The target is a phosphodiesterase. The site is a largely hydrophobic patch formed by short helices and the loops between them.

Target sequence: MSSPQLHRFTGHIAGAGTAEGTRLVLGCWTRTPHGPFADVMVEDRDGHRILLAPDRWVADFVSATYTFDEVRLVPVSVSRTGLGRTGQWAVQAGPLEWRFRIGARAPLGHLLRLIPRPISRSLAFAQLSDPIARATMPGVRTLGQAAPGRTEWYAADDLHRLRGSTAIWEGQNLGGMREMLPPPRFGFSSTPRQPSLTAVTSTVRIDSEA

The starting binder, a 65-residue minibinder: DEREEIKKFVIEFLDYLSERVDPKDPEARRILIALLKHFRNAGLGIAEDVEEIAAKYGLEAELLN

Co-folded model of the target and the binder:
Amino acid sequence: MSSPQLHRFTGHIAGAGTAEGTRLVLGCWTRTPHGPFADVMVEDRDGHRILLAPDRWVADFVSATYTFDEVRLVPVSVSRTGLGRTGQWAVQAGPLEWRFRIGARAPLGHLLRLIPRPISRSLAFAQLSDPIARATMPGVRTLGQAAPGRTEWYAADDLHRLRGSTAIWEGQNLGGMREMLPPPRFGFSSTPRQPSLTAVTSTVRIDSEA
Amino acid sequence: DEREEIKKFVIEFLDYLSERVDPKDPEARRILIALLKHFRNAGLGIAEDVEEIAAKYGLEAELLN
């Protein structure tokens, strides 16, 4: 009772905009307290926010942290080919077919790899780094209050830029890769403006409610 | 070169964090000192830069031990 519960999710977050205006965010979590899962957050050019989730548990968990206008329970699968600069990820999520190519590690990614994990995963480090994220990356936060009694912070372990992204949404090709502009409004934080793949540990602290 | 760019980025990052740490927050200060010690010893050729940052913000005694 005196100690809050911590839940850690390790995986990757990818984000890219499209020429059509839709912005896409993949959460691909390989290690969680509830097994692996993936989800996709879609904000169309009109600002309509859609969660594509593989089942009710994922939908409920993600919706406790982030805000959507619509939730769709659809099969979600992620496959990878190649490694490094030749790597490509393919995402299928109901009416979404999204492929993106991994580019070079960003300068920030080189720094992130050098930070010891016990330090980078700490709440104190998230508190120290959050003002930097706010000042240099519009819409990006490393720490936030997702809901009453639910605090979430991110420890980024690596960062690669994307060098290409194509998506078909409900049968429509969304066009070439674009920056994440305007930043999506799913929650307290968004992905970097420049399309990227971030290796990340997300920590959620759930305090006991009275 | 890429290695020199990374070194510069690390130095700027450590300086920024050191400037913003609240001296009344002991956990943040502990994390900052651990980072400074780590990067002083990381073999990146920035040990003197780390020591200069520590001196700039009054942290040099904590780095010695």

The binder faces the site with its first two helices. Below, residues numbered above 100 belong to the target, and all mutations are in the binder. Each mutant is made from the template, the best design so far, and compared with it. All structures and outcomes here are predictions, with no measured affinities behind them.

Q: What do F13M and R20I, both in the first helix, do to the starting design?

A: Predicted binding is weaker, and the mutant cannot be placed reliably on the target. F13 sits among target L111, I115, F125 and I132, whereas R20 has no consistent partner. Methionine may fill that hollow less well than a flat ring, though the two mutations cannot be judged separately.

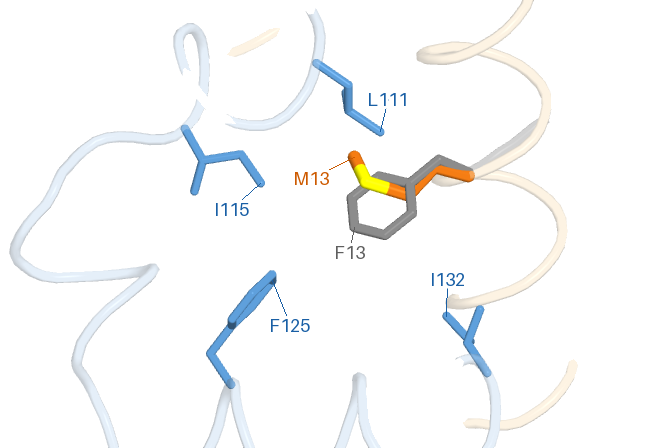
F13M is shown with target L111, I115, F125 and I132, with the old side chain gray, the new one orange and target residues blue. Here and below, any dashes link polar atoms that lie close in one sampled model; the text follows the consensus of the predictions, so the two can differ.

Q: What is the effect of H38F, in the second helix?

A: It is predicted to be harmful, leaving the binding geometry uncertain. H38 hydrogen-bonds to the backbone of target L114 and rests against P116. Phenylalanine keeps a ring but has no nitrogen to make that bond, which probably explains the loss.

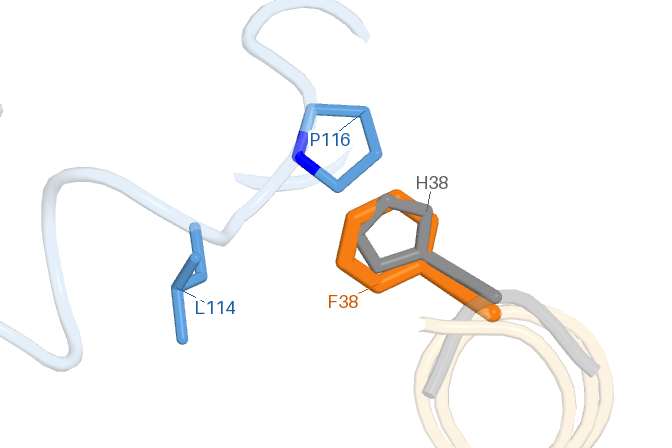
H38F is shown beside target L114 and P116.

Q: How does the pair E27F and A28D fare?

A: Predicted binding is reduced, and no dependable complex emerges. Both original residues lie in the second helix and graze target A124, with A28 also brushing L128. A charged aspartate may be unwelcome beside these nonpolar side chains, but the bulky F27 could also be responsible.

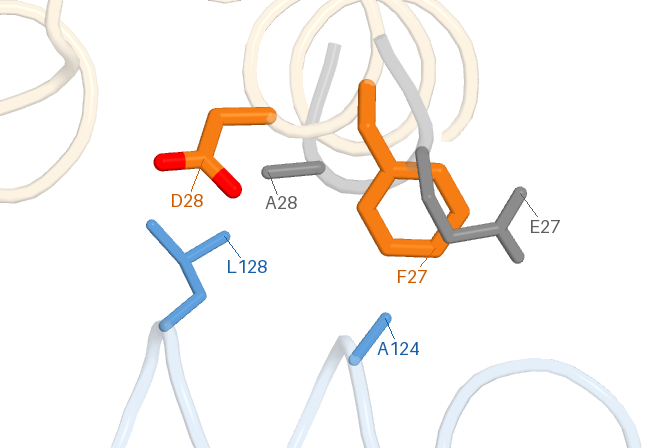
E27F and A28D are shown near target A124 and L128.

Q: What follows from L17M, in the first helix?

A: Predicted affinity is higher, and this mutant becomes the template. L17 touches target L128 and I132, while M17 keeps L128 and reaches F125 instead of I132. The unbranched chain may fit this surface more easily. Elsewhere, binder I31 gains target A124 and A34 gains I119, while L35 loses F125 and E2 loses its hydrogen bond to H110.

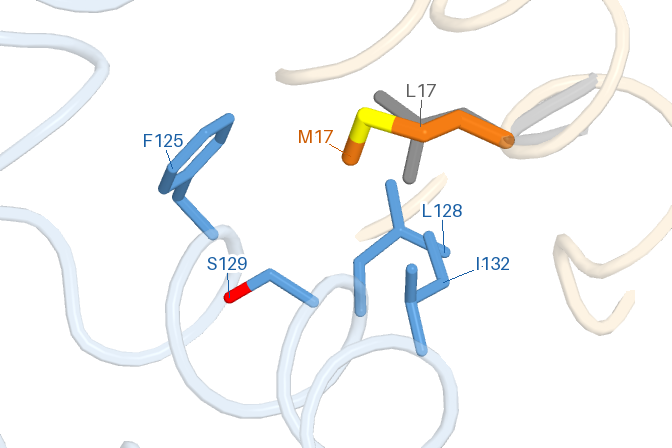
L17M is shown with target F125, L128, S129 and I132.

Q: What happens with M17N, R20Y and L44W together?

A: Predicted binding is much weaker, with no trustworthy placement. M17 lies against target F125 and L128, whereas R20 only skims L128 and the loop residue L44 skims L114. A short, polar asparagine in methionine's greasy surroundings is a plausible cause, although the two new rings may contribute.

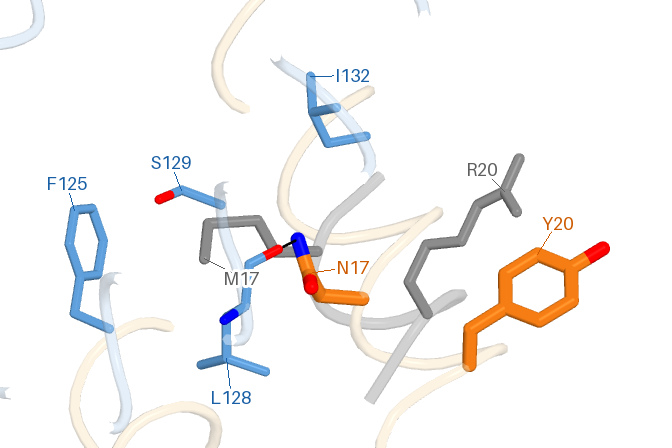
M17N and R20Y are shown with target F125, L128, S129 and I132.

Q: How does the template respond to F9Y and F13W?

A: Its predicted affinity is lower, and the model no longer settles on a clear complex. F9 covers target P107, L108 and L111, and F13 meets L111, I115 and F125. An added hydroxyl or a larger ring may fit poorly on this nonpolar surface, but either mutation could be the cause.

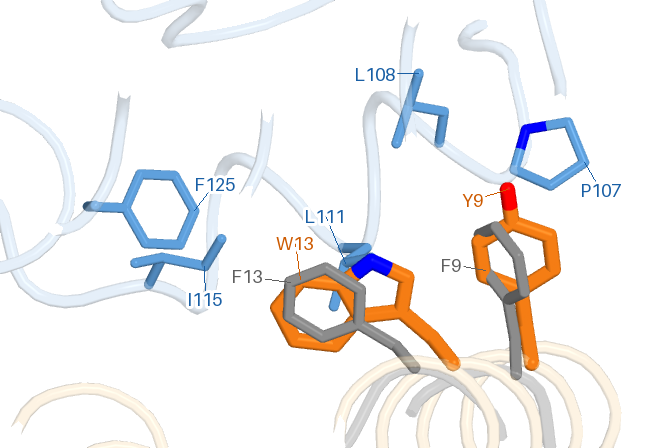
F9Y and F13W are shown with target P107, L108, L111, I115 and F125.

Q: What about E2V combined with L35N?

A: The pair is predicted to be very harmful, and the binder's position becomes unclear. E2, at the start of the first helix, hardly reaches target H110, while L35 in the second helix leans on I119. Putting a polar amide in place of that hydrophobic contact seems the likelier problem.

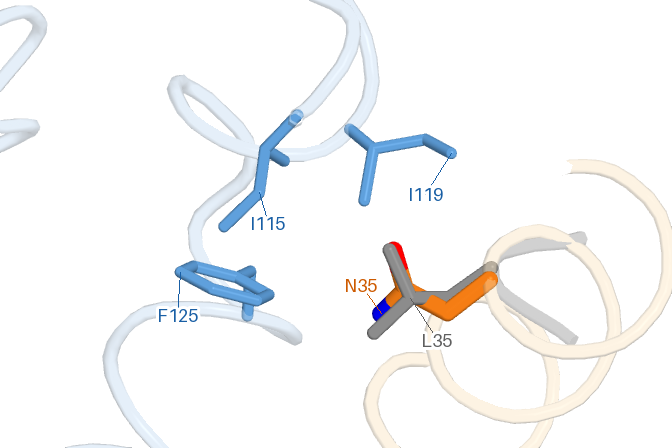
L35N is shown near target I115, I119 and F125, with the mutant laid onto the earlier design's pose.

Q: What do E2Y, F9W and F13N do together?

A: Predicted binding is greatly reduced, without a credible bound arrangement. E2 is peripheral, but the two phenylalanines together span target P107, L108, L111, I115 and F125. Asparagine takes away much of the nonpolar surface at 13 and tryptophan may crowd position 9, though their shares are unknown.

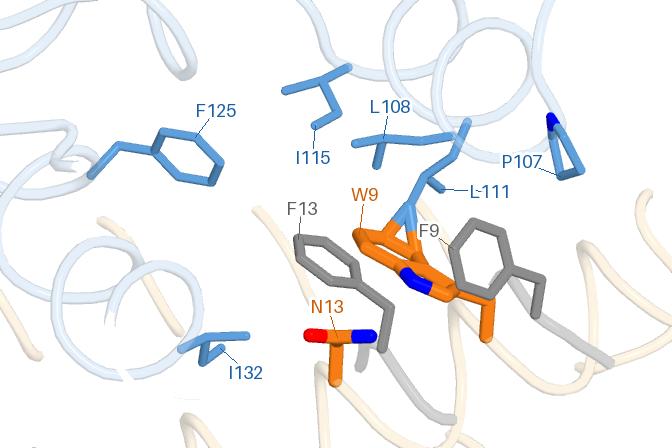
F9W and F13N are shown with target P107, L108, L111, I115, F125 and I132.

Q: What comes of V21G, F39M and L44A?

A: Predicted binding is essentially unchanged, and the template stays. In the loops, G21 keeps only a trace of valine's contact with target L128, and A44 gives up leucine's slight touch on L114. M39 meets L114 as F39 does, and binder A28 gains contact with L128. These positions seem to allow some latitude.

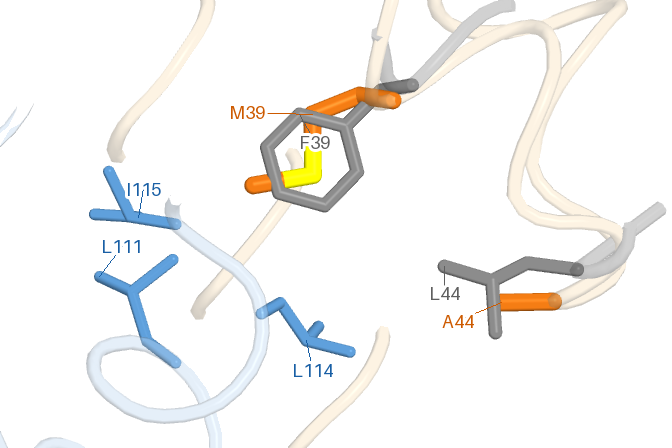
F39M and L44A are shown with target L111, L114 and I115.

Q: How does Y16M, in the first helix, turn out?

A: Predicted binding is improved, and the mutation is carried forward. Both side chains lie against target I132, so the local contact does not itself explain the gain. Flexible methionine may let the binder settle differently: E2 regains its hydrogen bond to target H110, A28 meets L128, and F39 adds I115.

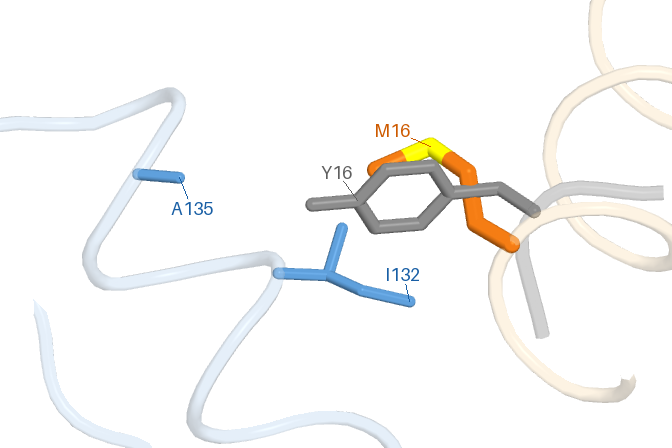
Y16M is shown with target I132 and A135.

Q: What does H38F do in a template containing M16 and M17?

A: Predicted affinity is far lower, and the complex is again poorly defined. H38 still bonds to the backbone of target L114 and touches P116. A loss in both backgrounds supports the inference that its polar ring supplies something a purely hydrophobic one cannot.

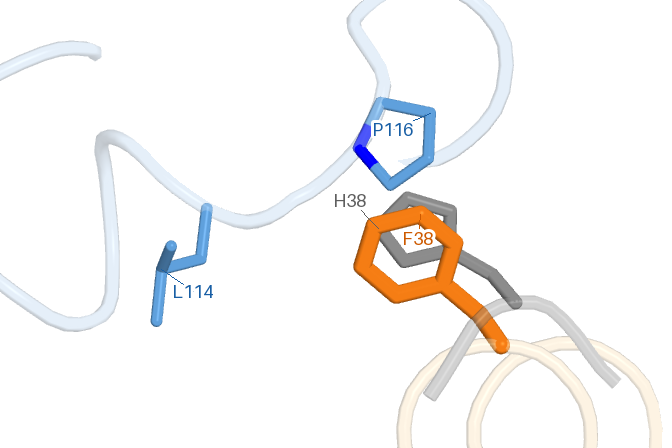
H38F is shown against target L114 and P116.

Q: What is the result of V10A, in the first helix?

A: It is predicted to be harmless, though without benefit, and is not kept. V10 presses against target L111, which the smaller alanine only grazes. Binder F39 picks up L111 and L44 picks up L114, perhaps making up the difference.

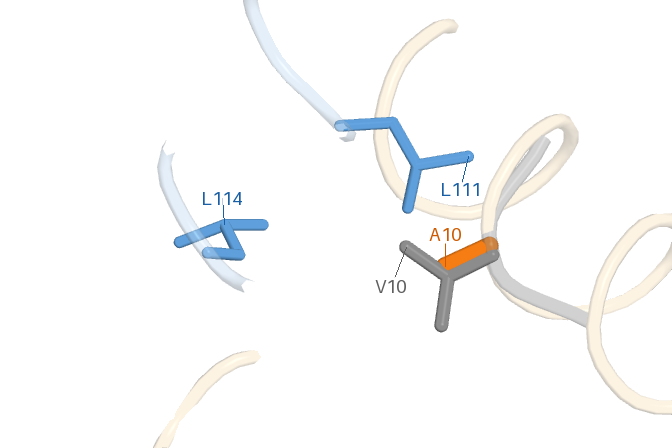
V10A is shown with target L111 and L114.

Q: How do E2Y and I6K affect the template?

A: Predicted binding is weaker. Y2 hydrogen-bonds to target H110 just as E2 does, but K6 loses the contact that I6 makes with the same histidine. Binder M17 gains target S129, evidently without compensating. The lost nonpolar contact at 6 is the likelier cause, although it is not tested alone.

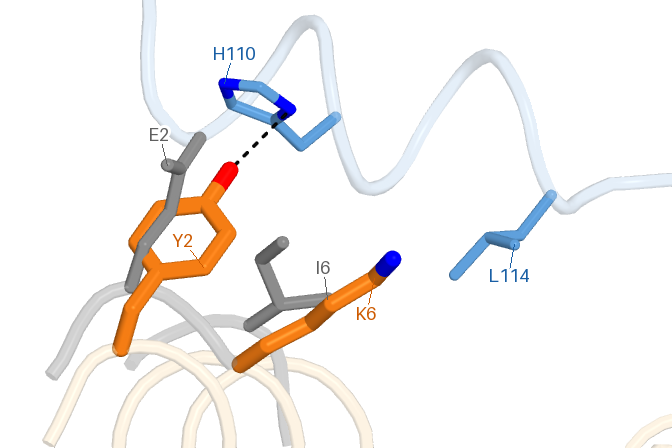
E2Y and I6K are shown with target H110 and L114.

Q: What does E27A do on its own?

A: Predicted affinity stays about level, so the template is retained. Glutamate and alanine both lie at the fringe of target A124, and binder A28 loses its contact with L128. The charge at 27 appears to contribute little.

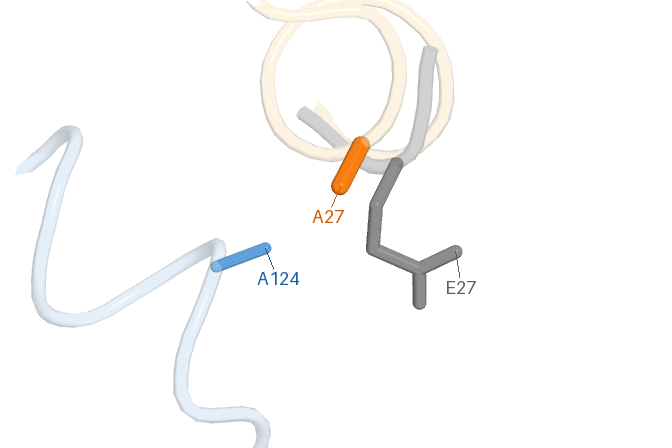
E27A is shown beside target A124.

Q: And R20S?

A: Predicted binding is about the same, and the mutation is not adopted. In this template R20 rests against target I132, while the short serine merely brushes L128. Neither arginine's length nor its charge seems necessary.

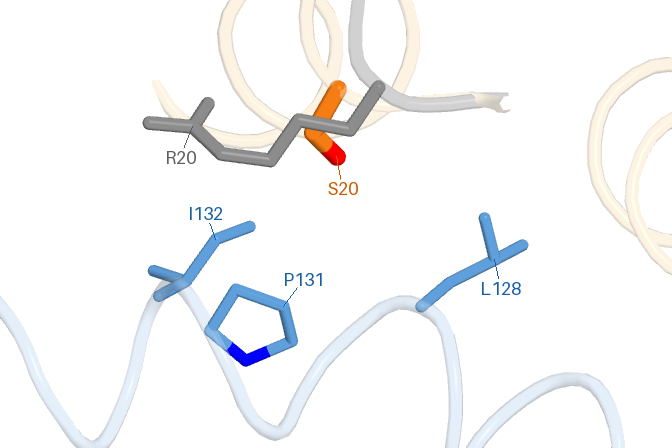
R20S is shown with target L128, P131 and I132.

Q: What happens when F9M accompanies R20V?

A: The pair is predicted to be helpful, and both enter the template. F9 touches only target P107 in the preceding model, whereas M9 reaches P107 and L111. V20 trades arginine's contact with I132 for one with L128, and E2 loses its bond to H110. Better hydrophobic fit at either position could account for the gain.

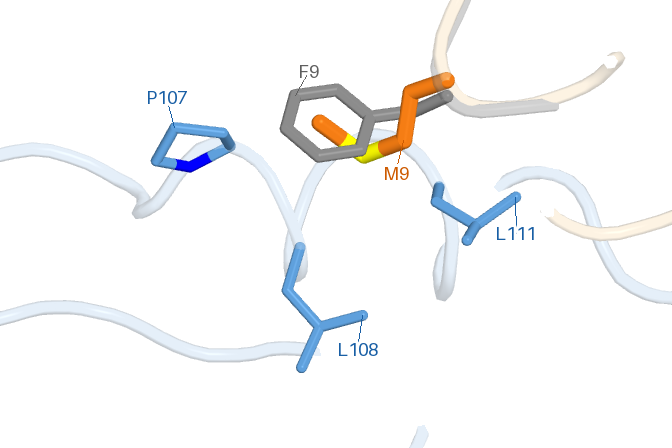
F9M is shown with target P107, L108 and L111.

Q: What is the outcome of E2M, E5L and A28Q?

A: Predicted binding is stronger, and all three are kept. M2, like E2, scarcely reaches target H110. L5 meets P107, where E5 has no regular partner. Q28 keeps alanine's contact with L128, extends to A124 and Q127, and hydrogen-bonds to Q127. Binder F13 also regains I132. Positions 5 and 28 plausibly help by widening the interface, but neither is tested alone.

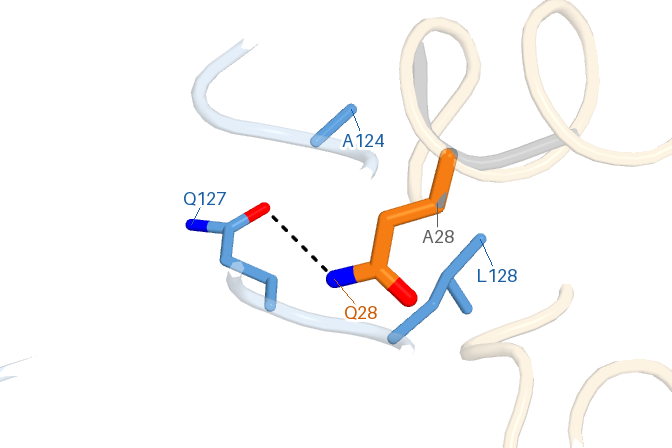
A28Q is shown with target A124, Q127 and L128.

This last mutant is the best design overall. It carries E2M, E5L, F9M, Y16M, L17M, R20V and A28Q, its interface is modelled with confidence, and its predicted binding is much stronger than the starting design's.

Final sequence: DMRELIKKMVIEFLDMMSEVVDPKDPEQRRILIALLKHFRNAGLGIAEDVEEIAAKYGLEAELLN

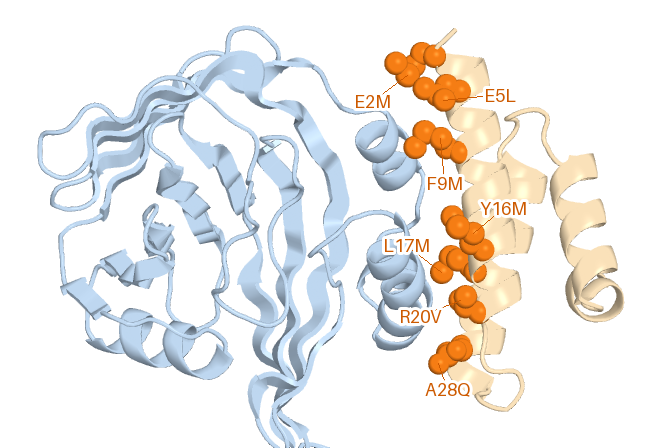
The whole final complex is shown with the target pale blue, the binder pale orange and the side chains that differ from the start as orange spheres.

For this target, the predictions favor a continuous hydrophobic face with a few well-placed polar groups. On the binder's first helix, L5, I6 and M9 cover the region from target P107 to L111, and F13 sits centrally among L111, I115, F125 and I132. Methionines at 16 and 17, each predicted to help as a single mutation, cover I132 and the F125–L128 surface, with V20 alongside. On the second helix, I31 and L35 supply aliphatic contacts to target I119 and F125. Histidine at 38 is favored for its bond to the L114 backbone, and glutamine at 28 can pair with Q127.

Positions 10, 20, 21, 27, 39 and 44 accept certain smaller side chains with little predicted change. The clearest thing to avoid is phenylalanine at 38. On the weaker evidence of combined mutations, the predictions also disfavor replacing F13, enlarging the ring at 9, and placing lysine at 6, aspartate at 28, or asparagine at 17 or 35.